This post follows a small helical protein, a minibinder of 94 residues, through a series of substitutions meant to be judged against one target. The target is an aminoacyl-tRNA synthetase class I anticodon-binding domain-containing protein from an Actinomycetes bacterium, and the sequence used may be only one domain of it. Domains of this family typically help a synthetase recognise its tRNA.

The target's sequence: MARSILQPVPVALPPEAQPTLTRFVELEASGLEPRALVRELKAVGGDLKALRLALTGTDRGPELWTVIAALPREEALRRVGAAL

The starting binder's sequence: SRRLEEILLRVLGIIFEAAKRARNIDEARGYVDAASVIIEKLKANPSASPEEVERLDRIVGALARAKDYREFRRTMRRLAPEFDRLIEEALRRA

Here is the predicted structure of the unmutated complex.
Amino acid sequence: MARSILQPVPVALPPEAQPTLTRFVELEASGLEPRALVRELKAVGGDLKALRLALTGTDRGPELWTVIAALPREEALRRVGAAL
Amino acid sequence: SRRLEEILLRVLGIIFEAAKRARNIDEARGYVDAASVIIEKLKANPSASPEEVERLDRIVGALARAKDYREFRRTMRRLAPEFDRLIEEALRRA
């Protein structure tokens, strides 16, 4: 398994999180670097707590862009996809 | 929703690429399990073609049944071209 920052059990998030999670997948697929990706999500009012929960299983921790940078792309997408 | 279907297909494609590069049976099984989760979400999506999703599911199921890494690699080599074609076709559907 790719490198992990806390291995979350797949988290069931409310439907209101789906716009943020789908946008994350789009931005990650477009190749945006982590800081720009978080900035873009903030600009559209994204639910960054939901994204953190999807990526780490917790609502606290290092800055979100550092979490994204530390995970292999496929692992980040696996975690977010499981929460969709 | 077709947007959600496209997102799930892209995630599935990336997971499958990672599965191709798995270095051992534990890694392989982790990615295959992740692919199965995405396939279940595609089955629940009304925009997704049941036929396409069932074919993807069949391939992932075959990979999941591999009893060791050598069998996994052989099965992957045999089925990956079809999986890749199915993803590409599903993403091109208008």
């Amino acid at each position: 398994m790719a490198r992990s920052i806390l291995q979350p059990v797949p988290v069931a998030l409310p439907p209101e999180a789906q716009p943020t999670l789908t946008r994350f997948v789009e931005l990650e697929a477009s190749g945006l670097e982590p800081r720009a990706l978080v900035r873009e999500l903030k600009a559209v009012g994204g639910d960054l707590k939901a994204l953190r929960l999807a990526l780490t299983g917790t609502d606290r921790g290092p800055e979100l862009w550092t979490v994204i940078a530390a995970l292999p792309r496929e692992e980040a997408l696996r975690r977010v996809g499981a929460a969709l | 929703s077709r947007r959600l279907e496209e997102i799930l297909l892209r995630v599935l494609g990336i997971i499958f690429e990672a599965a191709k590069r798995a270095r051992n049976i534990d890694e392989a099984r982790g990615y295959v399990d992740a692919a199965s989760v995405i396939i279940e979400k595609l089955k629940a999506n009304p925009s997704a073609s049941p036929e396409e999703v069932e074919r993807l599911d069949r391939i992932v199921g075959a990979l999941a049944r591999a009893k060791d890494y050598r069998e996994f690699r052989r099965t992957m080599r045999r089925l990956a071209p079809e999986f890749d074609r199915l993803i590409e076709e599903a993403l091109r559907r208008a």

Modelling did not settle on a trustworthy placement for the starting design, so no contact between it and the target could be described with confidence. Every structure and outcome here was computed, not measured, and experiments might tell a different story. Each trial below was made from the working design, meaning the best one so far.

## Trial 1: Ala34Phe

Ala34Phe, in the binder's helix 2, gave weaker predicted binding than the starting design, which stayed as the working design. Neither the alanine nor the phenylalanine had a reliable placement against the target, so there were no contacts to compare. Phenylalanine is much larger than alanine, and its bulk may have been hard to accommodate, but the models could not show this directly.

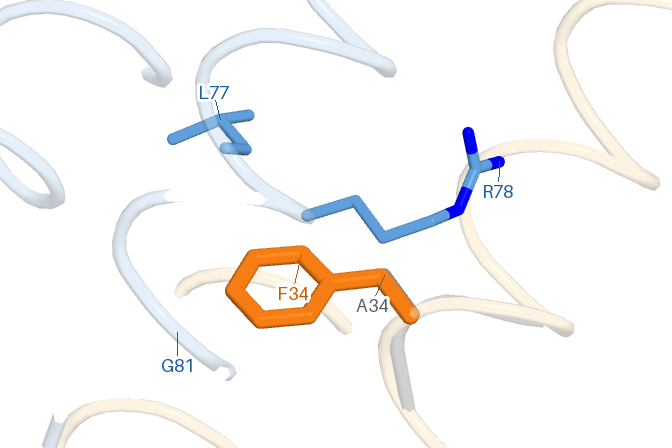
Close-up of Ala34Phe, old side chain in gray and new one in orange, with the target's Leu77, Arg78 and Gly81 in blue and the old binder laid onto the new pose. Dashes in these pictures mark polar contacts in a single prediction; some don't hold up in repeat predictions, and the text doesn't count them.

## Trial 2: Tyr31Leu

Tyr31Leu, also in helix 2, made predicted binding much stronger and became the working design. The tyrosine had no dependable contacts. The leucine was modelled against the target's Glu74, in a complex that now had a credible overall placement. A smaller side chain without tyrosine's ring and hydroxyl may fit this spot more easily, probably by resting on the carbon part of the glutamate side chain.

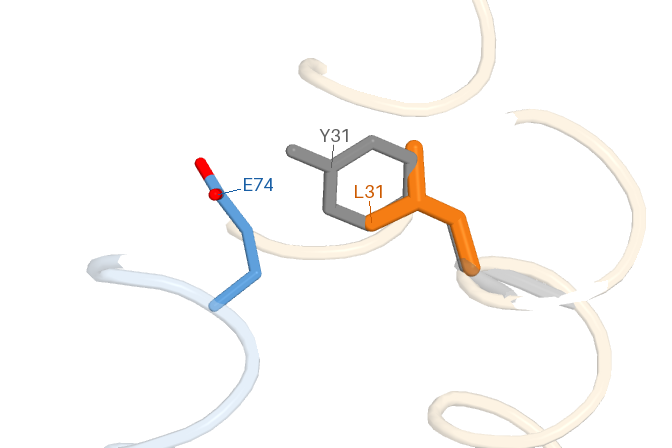
Close-up of Tyr31Leu beside the target's Glu74, with the old binder laid onto the new pose.

## Trial 3: Asp26Ser

With Asp26Ser, near the start of helix 2, predicted binding was essentially unchanged, and the working design stayed as it was. Asp26 had made only a faint contact with the target's Met1, and Ser26 made no lasting one. Trading a charged side chain for a small polar one probably matters little where the target is hardly in reach.

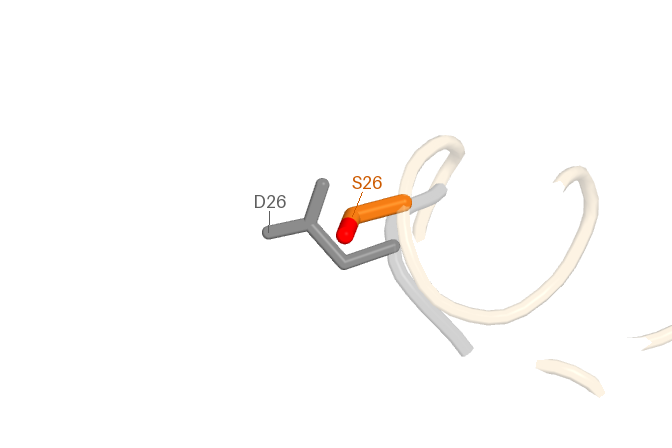
Close-up of Asp26Ser, where no target residue is near enough to be drawn.

## Trial 4: Val37Tyr

Val37Tyr, further along helix 2, left predicted binding much weaker, so it was not kept. In the working design, Val37 sat snugly against the target's Arg78 and Ala82. Once tyrosine replaced it, the model no longer gave a placement worth trusting. The likely reason is size: a compact side chain suits a spot beside a small alanine, and a large aromatic one may not.

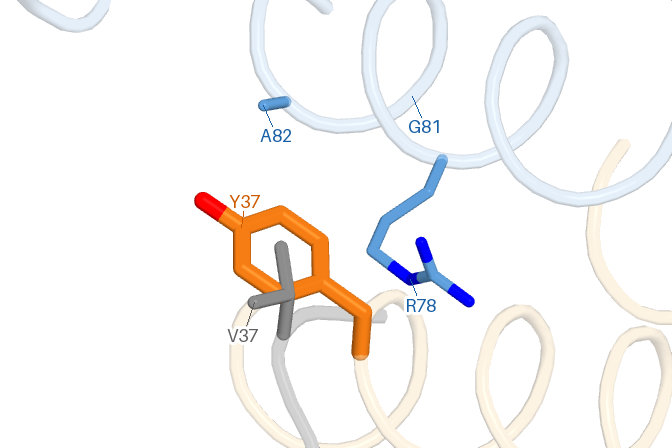
Close-up of Val37Tyr near the target's Arg78, Gly81 and Ala82.

## Trial 5: Ile15His

Ile15His, in the binder's helix 1, also came out with much weaker predicted binding, and the working design carried on without it. Ile15 had been lying against the target's Glu74, while His15 had no reliable contacts at all. Histidine is more polar than isoleucine, so the loss of a greasy side chain here may have cost the design its stable placement.

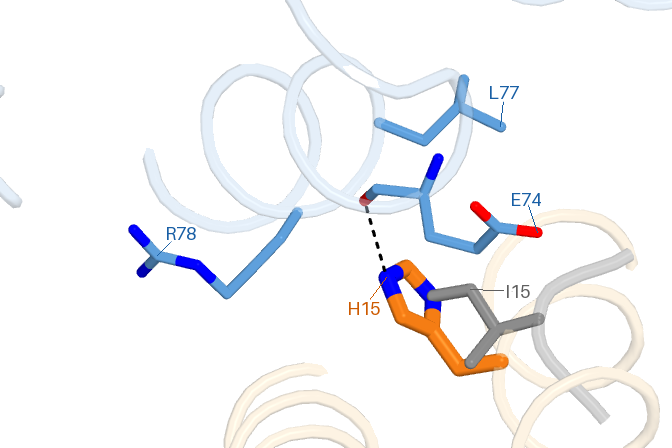
Close-up of Ile15His near the target's Glu74, Leu77 and Arg78.

## Trial 6: Tyr69Phe

Tyr69Phe, in helix 4, weakened predicted binding, and the working design was retained. This substitution removes only a hydroxyl group. Neither side chain had a lasting contact with the target, so the contacts do not explain the result.

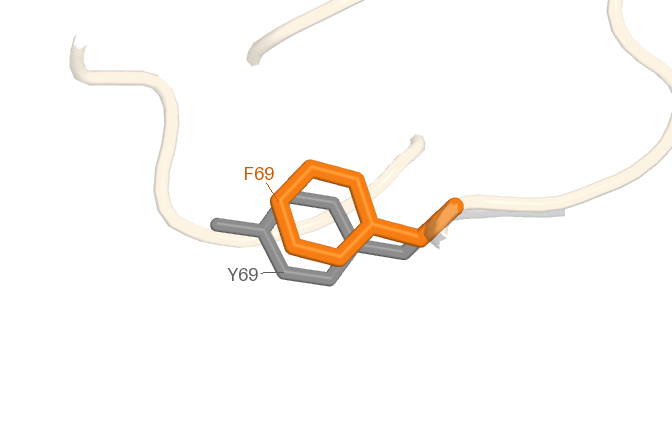
Close-up of Tyr69Phe, which has no target residue near enough to be drawn.

## Trial 7: Gly30Leu with Val37Tyr

Gly30Leu and Val37Tyr, both in helix 2, were tried together, and predicted binding was much weaker; neither was carried forward. Gly30 had only grazed the target's Met1, whereas Val37 had rested against Arg78 and Ala82. Neither replacement was placed with confidence. Val37Tyr had already done about as badly alone, so it may account for much of the loss, and the effect of Gly30Leu cannot be read from this pair.

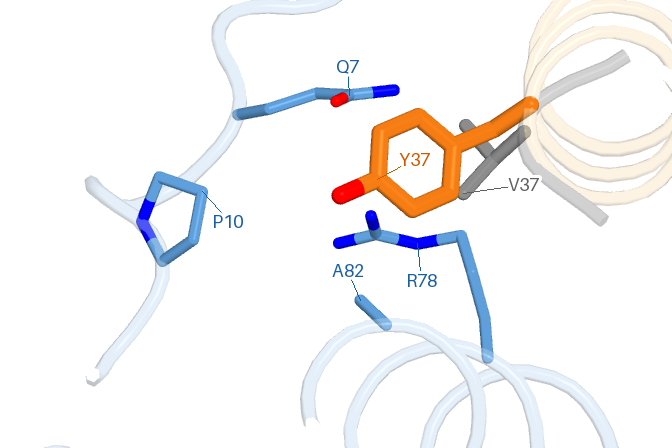
Close-up of Val37Tyr from the paired trial, near the target's Gln7, Pro10, Arg78 and Ala82.

## Trial 8: Leu4His

Leu4His, near the start of helix 1, gave stronger predicted binding and became the working design. Leu4 had packed against the target's Leu84; His4 made only light contact with Gln18 and Leu84. The whole binder also shifted. Ile7 moved from Thr22 and Val25 to Gln18, Val11 reached Leu84, and Ile14 reached Val25, while a salt bridge between the binder's Arg3 and the target's Glu26 was lost. The gain may come from this rearrangement more than from the histidine's own contacts.

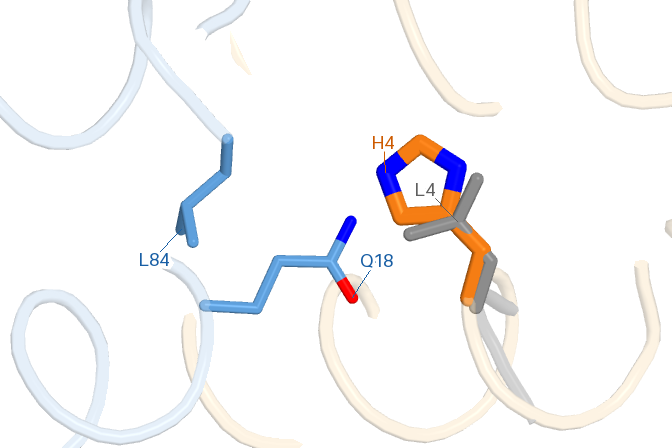
Close-up of Leu4His near the target's Gln18 and Leu84, with the old binder laid onto the new pose.

## Trial 9: Ile7Arg

Ile7Arg, one turn along helix 1, made predicted binding weaker and was set aside. Ile7 had packed on the target's Gln18. Arg7 kept that contact and added Pro19, and nearby Leu8 and Val11 picked up contacts with Leu84 and Thr22. More contacts did not mean a better prediction. A long, charged side chain may simply be a poorer match than isoleucine for a partly greasy surface.

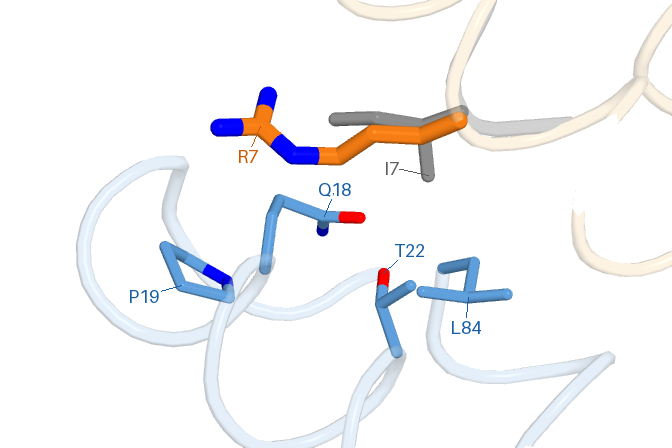
Close-up of Ile7Arg near the target's Gln18, Pro19, Thr22 and Leu84.

## Trial 10: Leu31Ile

Leu31Ile returned to the helix 2 position changed earlier, and predicted binding was weaker, so leucine stayed. Leu31 had lain closely against the target's Glu74, but Ile31 managed only slight contact with Arg73 and Glu74. The two side chains are equally greasy and differ in shape, which suggests that shape matters here.

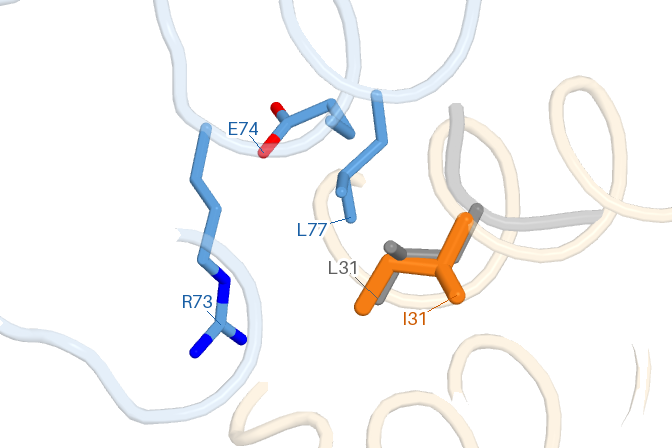
Close-up of Leu31Ile near the target's Arg73, Glu74 and Leu77.

## Trial 11: Ile7His with Ala34Gln

Ile7His in helix 1 and Ala34Gln in helix 2 were made together, and predicted binding became much weaker; the working design did not change. His7 touched Gln18, Pro19 and Thr22 on the target and formed a hydrogen bond to Thr22. Gln34 kept Arg78, lost Leu77, and hydrogen-bonded to the backbone of Glu74. Elsewhere, the binder's Glu27 lost its salt bridge with Arg73, Leu31 lost Glu74, and Val37 lost Ala82. The new polar contacts may not have made up for those losses, though the pair does not show which substitution caused them.

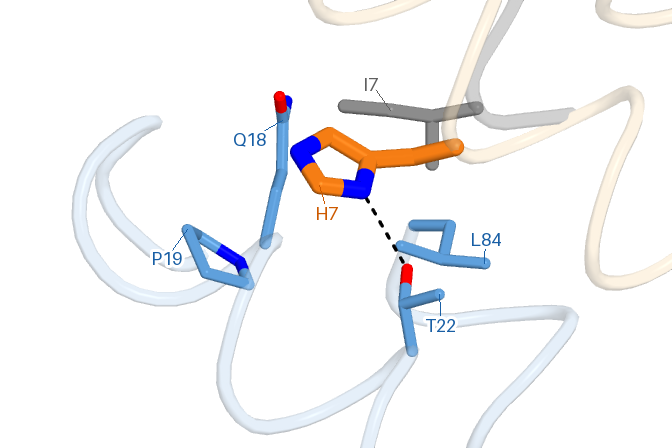
Close-up of Ile7His near the target's Gln18, Pro19, Thr22 and Leu84.

## Trial 12: Arg10Ile with Lys41Ala

Arg10Ile in helix 1 and Lys41Ala in helix 2 were paired, with much weaker predicted binding, and neither was kept. Arg10 had only brushed the target's Thr22. Lys41 was far more involved, packing on Ala82 and Leu84 and hydrogen-bonding to the backbone of both. Alanine has no amine to offer such bonds, so its loss is a plausible contributor, but the two effects were not separated.

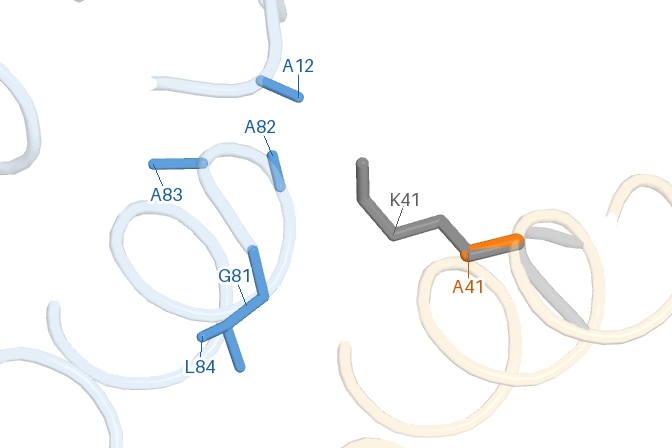
Close-up of Lys41Ala near the target's Ala12, Gly81, Ala82, Ala83 and Leu84, with the variant laid onto the earlier design's pose.

## Trial 13: Gly30Ala

Gly30Ala, in helix 2, weakened predicted binding, and glycine was retained. Gly30 had barely met the target's Glu74, while Ala30 pressed against it. At the same time, the binder's Ala34 lost its contact with Leu77. Even one added methyl group may crowd this close approach.

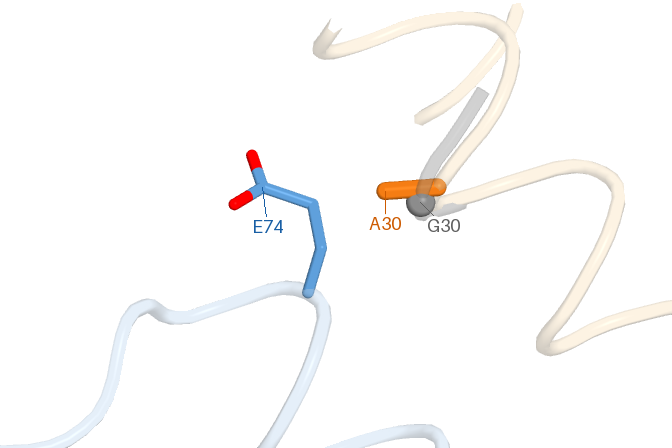
Close-up of Gly30Ala beside the target's Glu74.

## Trial 14: Ile7Met with Glu27Tyr

Ile7Met in helix 1 and Glu27Tyr in helix 2, made together, left predicted binding about level with the working design, which was kept. Met7 held on to the target's Gln18 and added Leu84. Glu27 had paired with Arg73 in a salt bridge while lying near the like-charged Glu74; Tyr27 gave up that bridge and packed on Glu74. Methionine is greasy like isoleucine, which may be why it was tolerated, although opposing effects could also have cancelled.

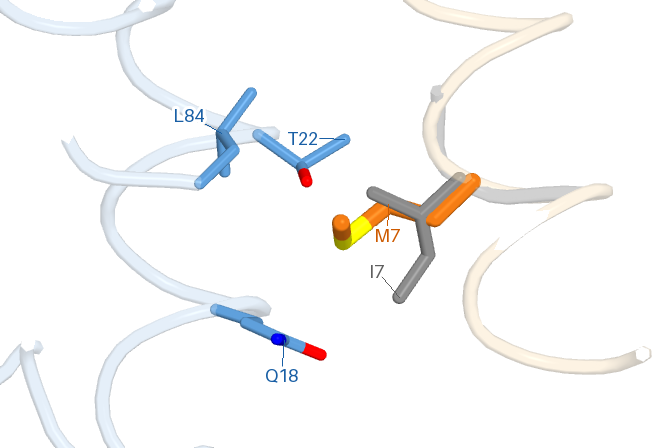
Close-up of Ile7Met near the target's Gln18, Thr22 and Leu84.

## Trial 15: Ile14Val

For Ile14Val, in helix 1, predicted binding barely moved, and the working design went on unaltered. Both side chains packed on the target's Val25 and Glu26, and Val11 gained contact with Thr22. Valine is only slightly smaller than isoleucine and just as greasy, which fits the small effect.

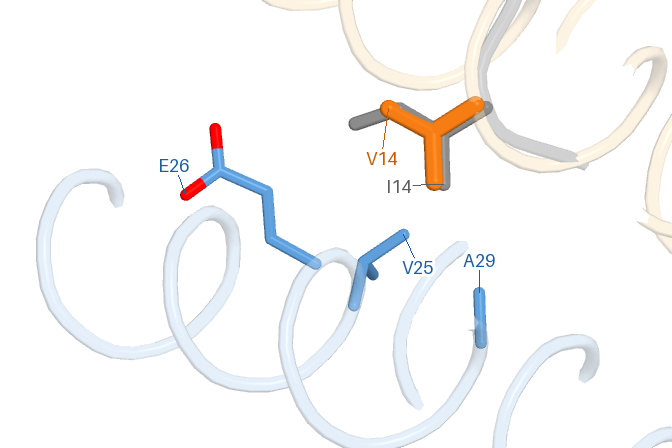
Close-up of Ile14Val near the target's Val25, Glu26 and Ala29.

## Trial 16: Glu27Ile

Glu27Ile, in helix 2, produced no clear change in predicted binding and was not adopted. The salt bridge from Glu27 to the target's Arg73 disappeared, leaving Ile27 with a light touch on Glu74. Losing the bridge also removed a negative charge from beside Glu74, and the two effects may roughly balance.

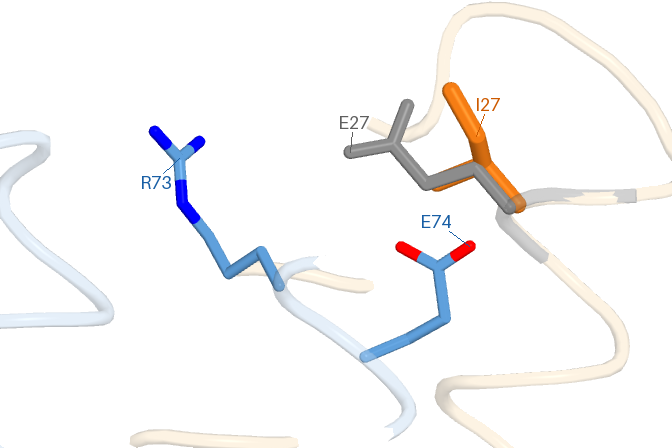
Close-up of Glu27Ile near the target's Arg73 and Glu74.

## Trial 17: Asn45Asp with Leu91Arg

Asn45Asp, in a loop, and Leu91Arg, in helix 4, were introduced together; predicted binding was stronger, and the pair became the working design. None of the side chains, old or new, had a lasting contact with the target. The one recorded gain was Ile7 packing on Leu84. Contacts therefore say little about why the pair helped, or which member mattered.

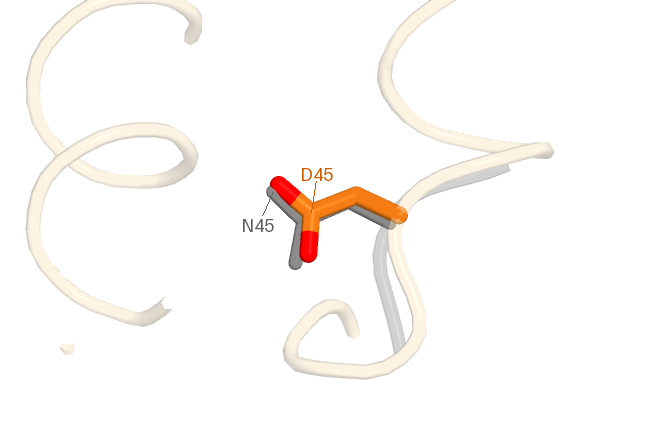
Close-up of Asn45Asp, with no target residue near enough to be drawn.

## Trial 18: Ile7Val with Lys41Arg

Ile7Val in helix 1 and Lys41Arg in helix 2 came as a pair, and predicted binding was much weaker, so the working design stood. Ile7 had packed on the target's Gln18 and Leu84, but the shorter Val7 only skimmed Gln18, Thr22 and Leu84. Arg41 kept lysine's hydrogen bonds to the backbone of Ala82 and Leu84, yet lost its packing on Gly81, Ala82 and Leu84. Weaker packing at both positions may explain the drop, with the share of each unknown.

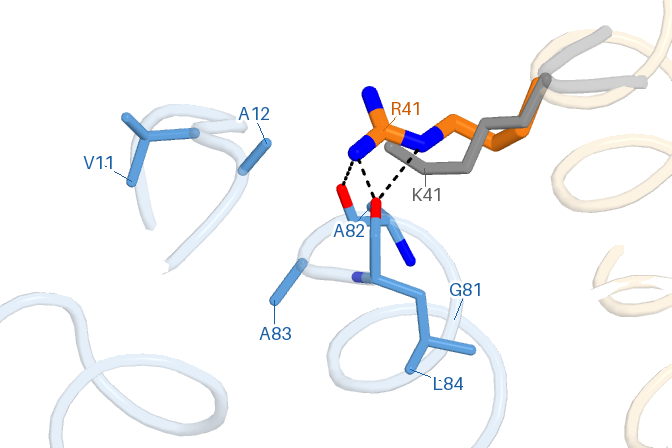
Close-up of Lys41Arg near the target's Val11, Ala12, Gly81, Ala82, Ala83 and Leu84.

## The final design

The best design overall is the one from trial 17, carrying Tyr31Leu, Leu4His, Asn45Asp and Leu91Arg. Its predicted binding is much stronger than the starting design's, and its modelled interface is confident.

The final binder's sequence: SRRHEEILLRVLGIIFEAAKRARNIDEARGLVDAASVIIEKLKADPSASPEEVERLDRIVGALARAKDYREFRRTMRRLAPEFDRLIEEARRRA

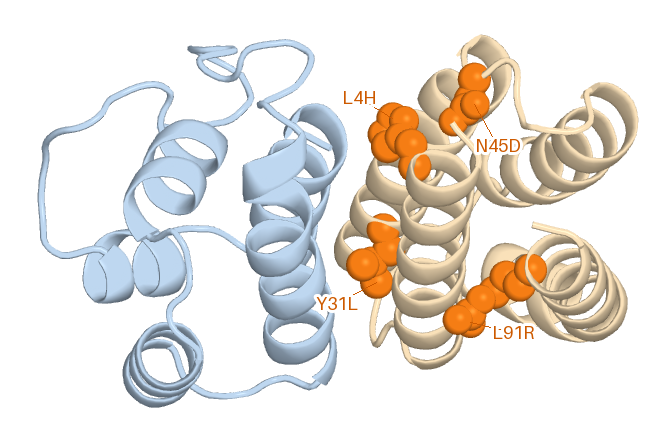
The whole final complex, with the target in pale blue, the binder in pale orange, and the side chains that differ from the start as orange spheres.

## What this target wants from a binder

The predictions favor two binder helices lying against the target's helical surface and its Leu84. From helix 1, Ile7, Val11 and Ile14 supply greasy packing around Gln18, Val25 and Leu84, while Arg10 packs on Thr22 and forms a salt bridge with Glu26. From helix 2, Leu31, Ala34, Val37, Ile38 and Lys41 cover the stretch from Glu74 to Leu84.

Position 7 seems to want a greasy side chain of good length: arginine alone was weaker, methionine was tolerated alongside another substitution, and histidine and valine appeared only in pairs that did much worse. Position 14 accepts isoleucine or valine. At position 31, leucine is favored over both tyrosine and isoleucine. Position 37 is best left as valine, since tyrosine did badly alone and in a pair.

Small residues look right where helix 2 comes close. Gly30 did better than alanine, and Ala34 better than phenylalanine, though that last comparison was made before there was a dependable pose. Lys41 is worth keeping for its packing and backbone hydrogen bonds, with the caution that both of its replacements were tested alongside other changes.

Charge deserves restraint. The Glu27 salt bridge to Arg73 could be lost with little predicted cost, so a visible ion pair is not always a valuable one. Finally, Leu4His, Tyr69Phe and the Asn45Asp and Leu91Arg pair are reminders that a prediction can shift for reasons the direct contacts do not reveal.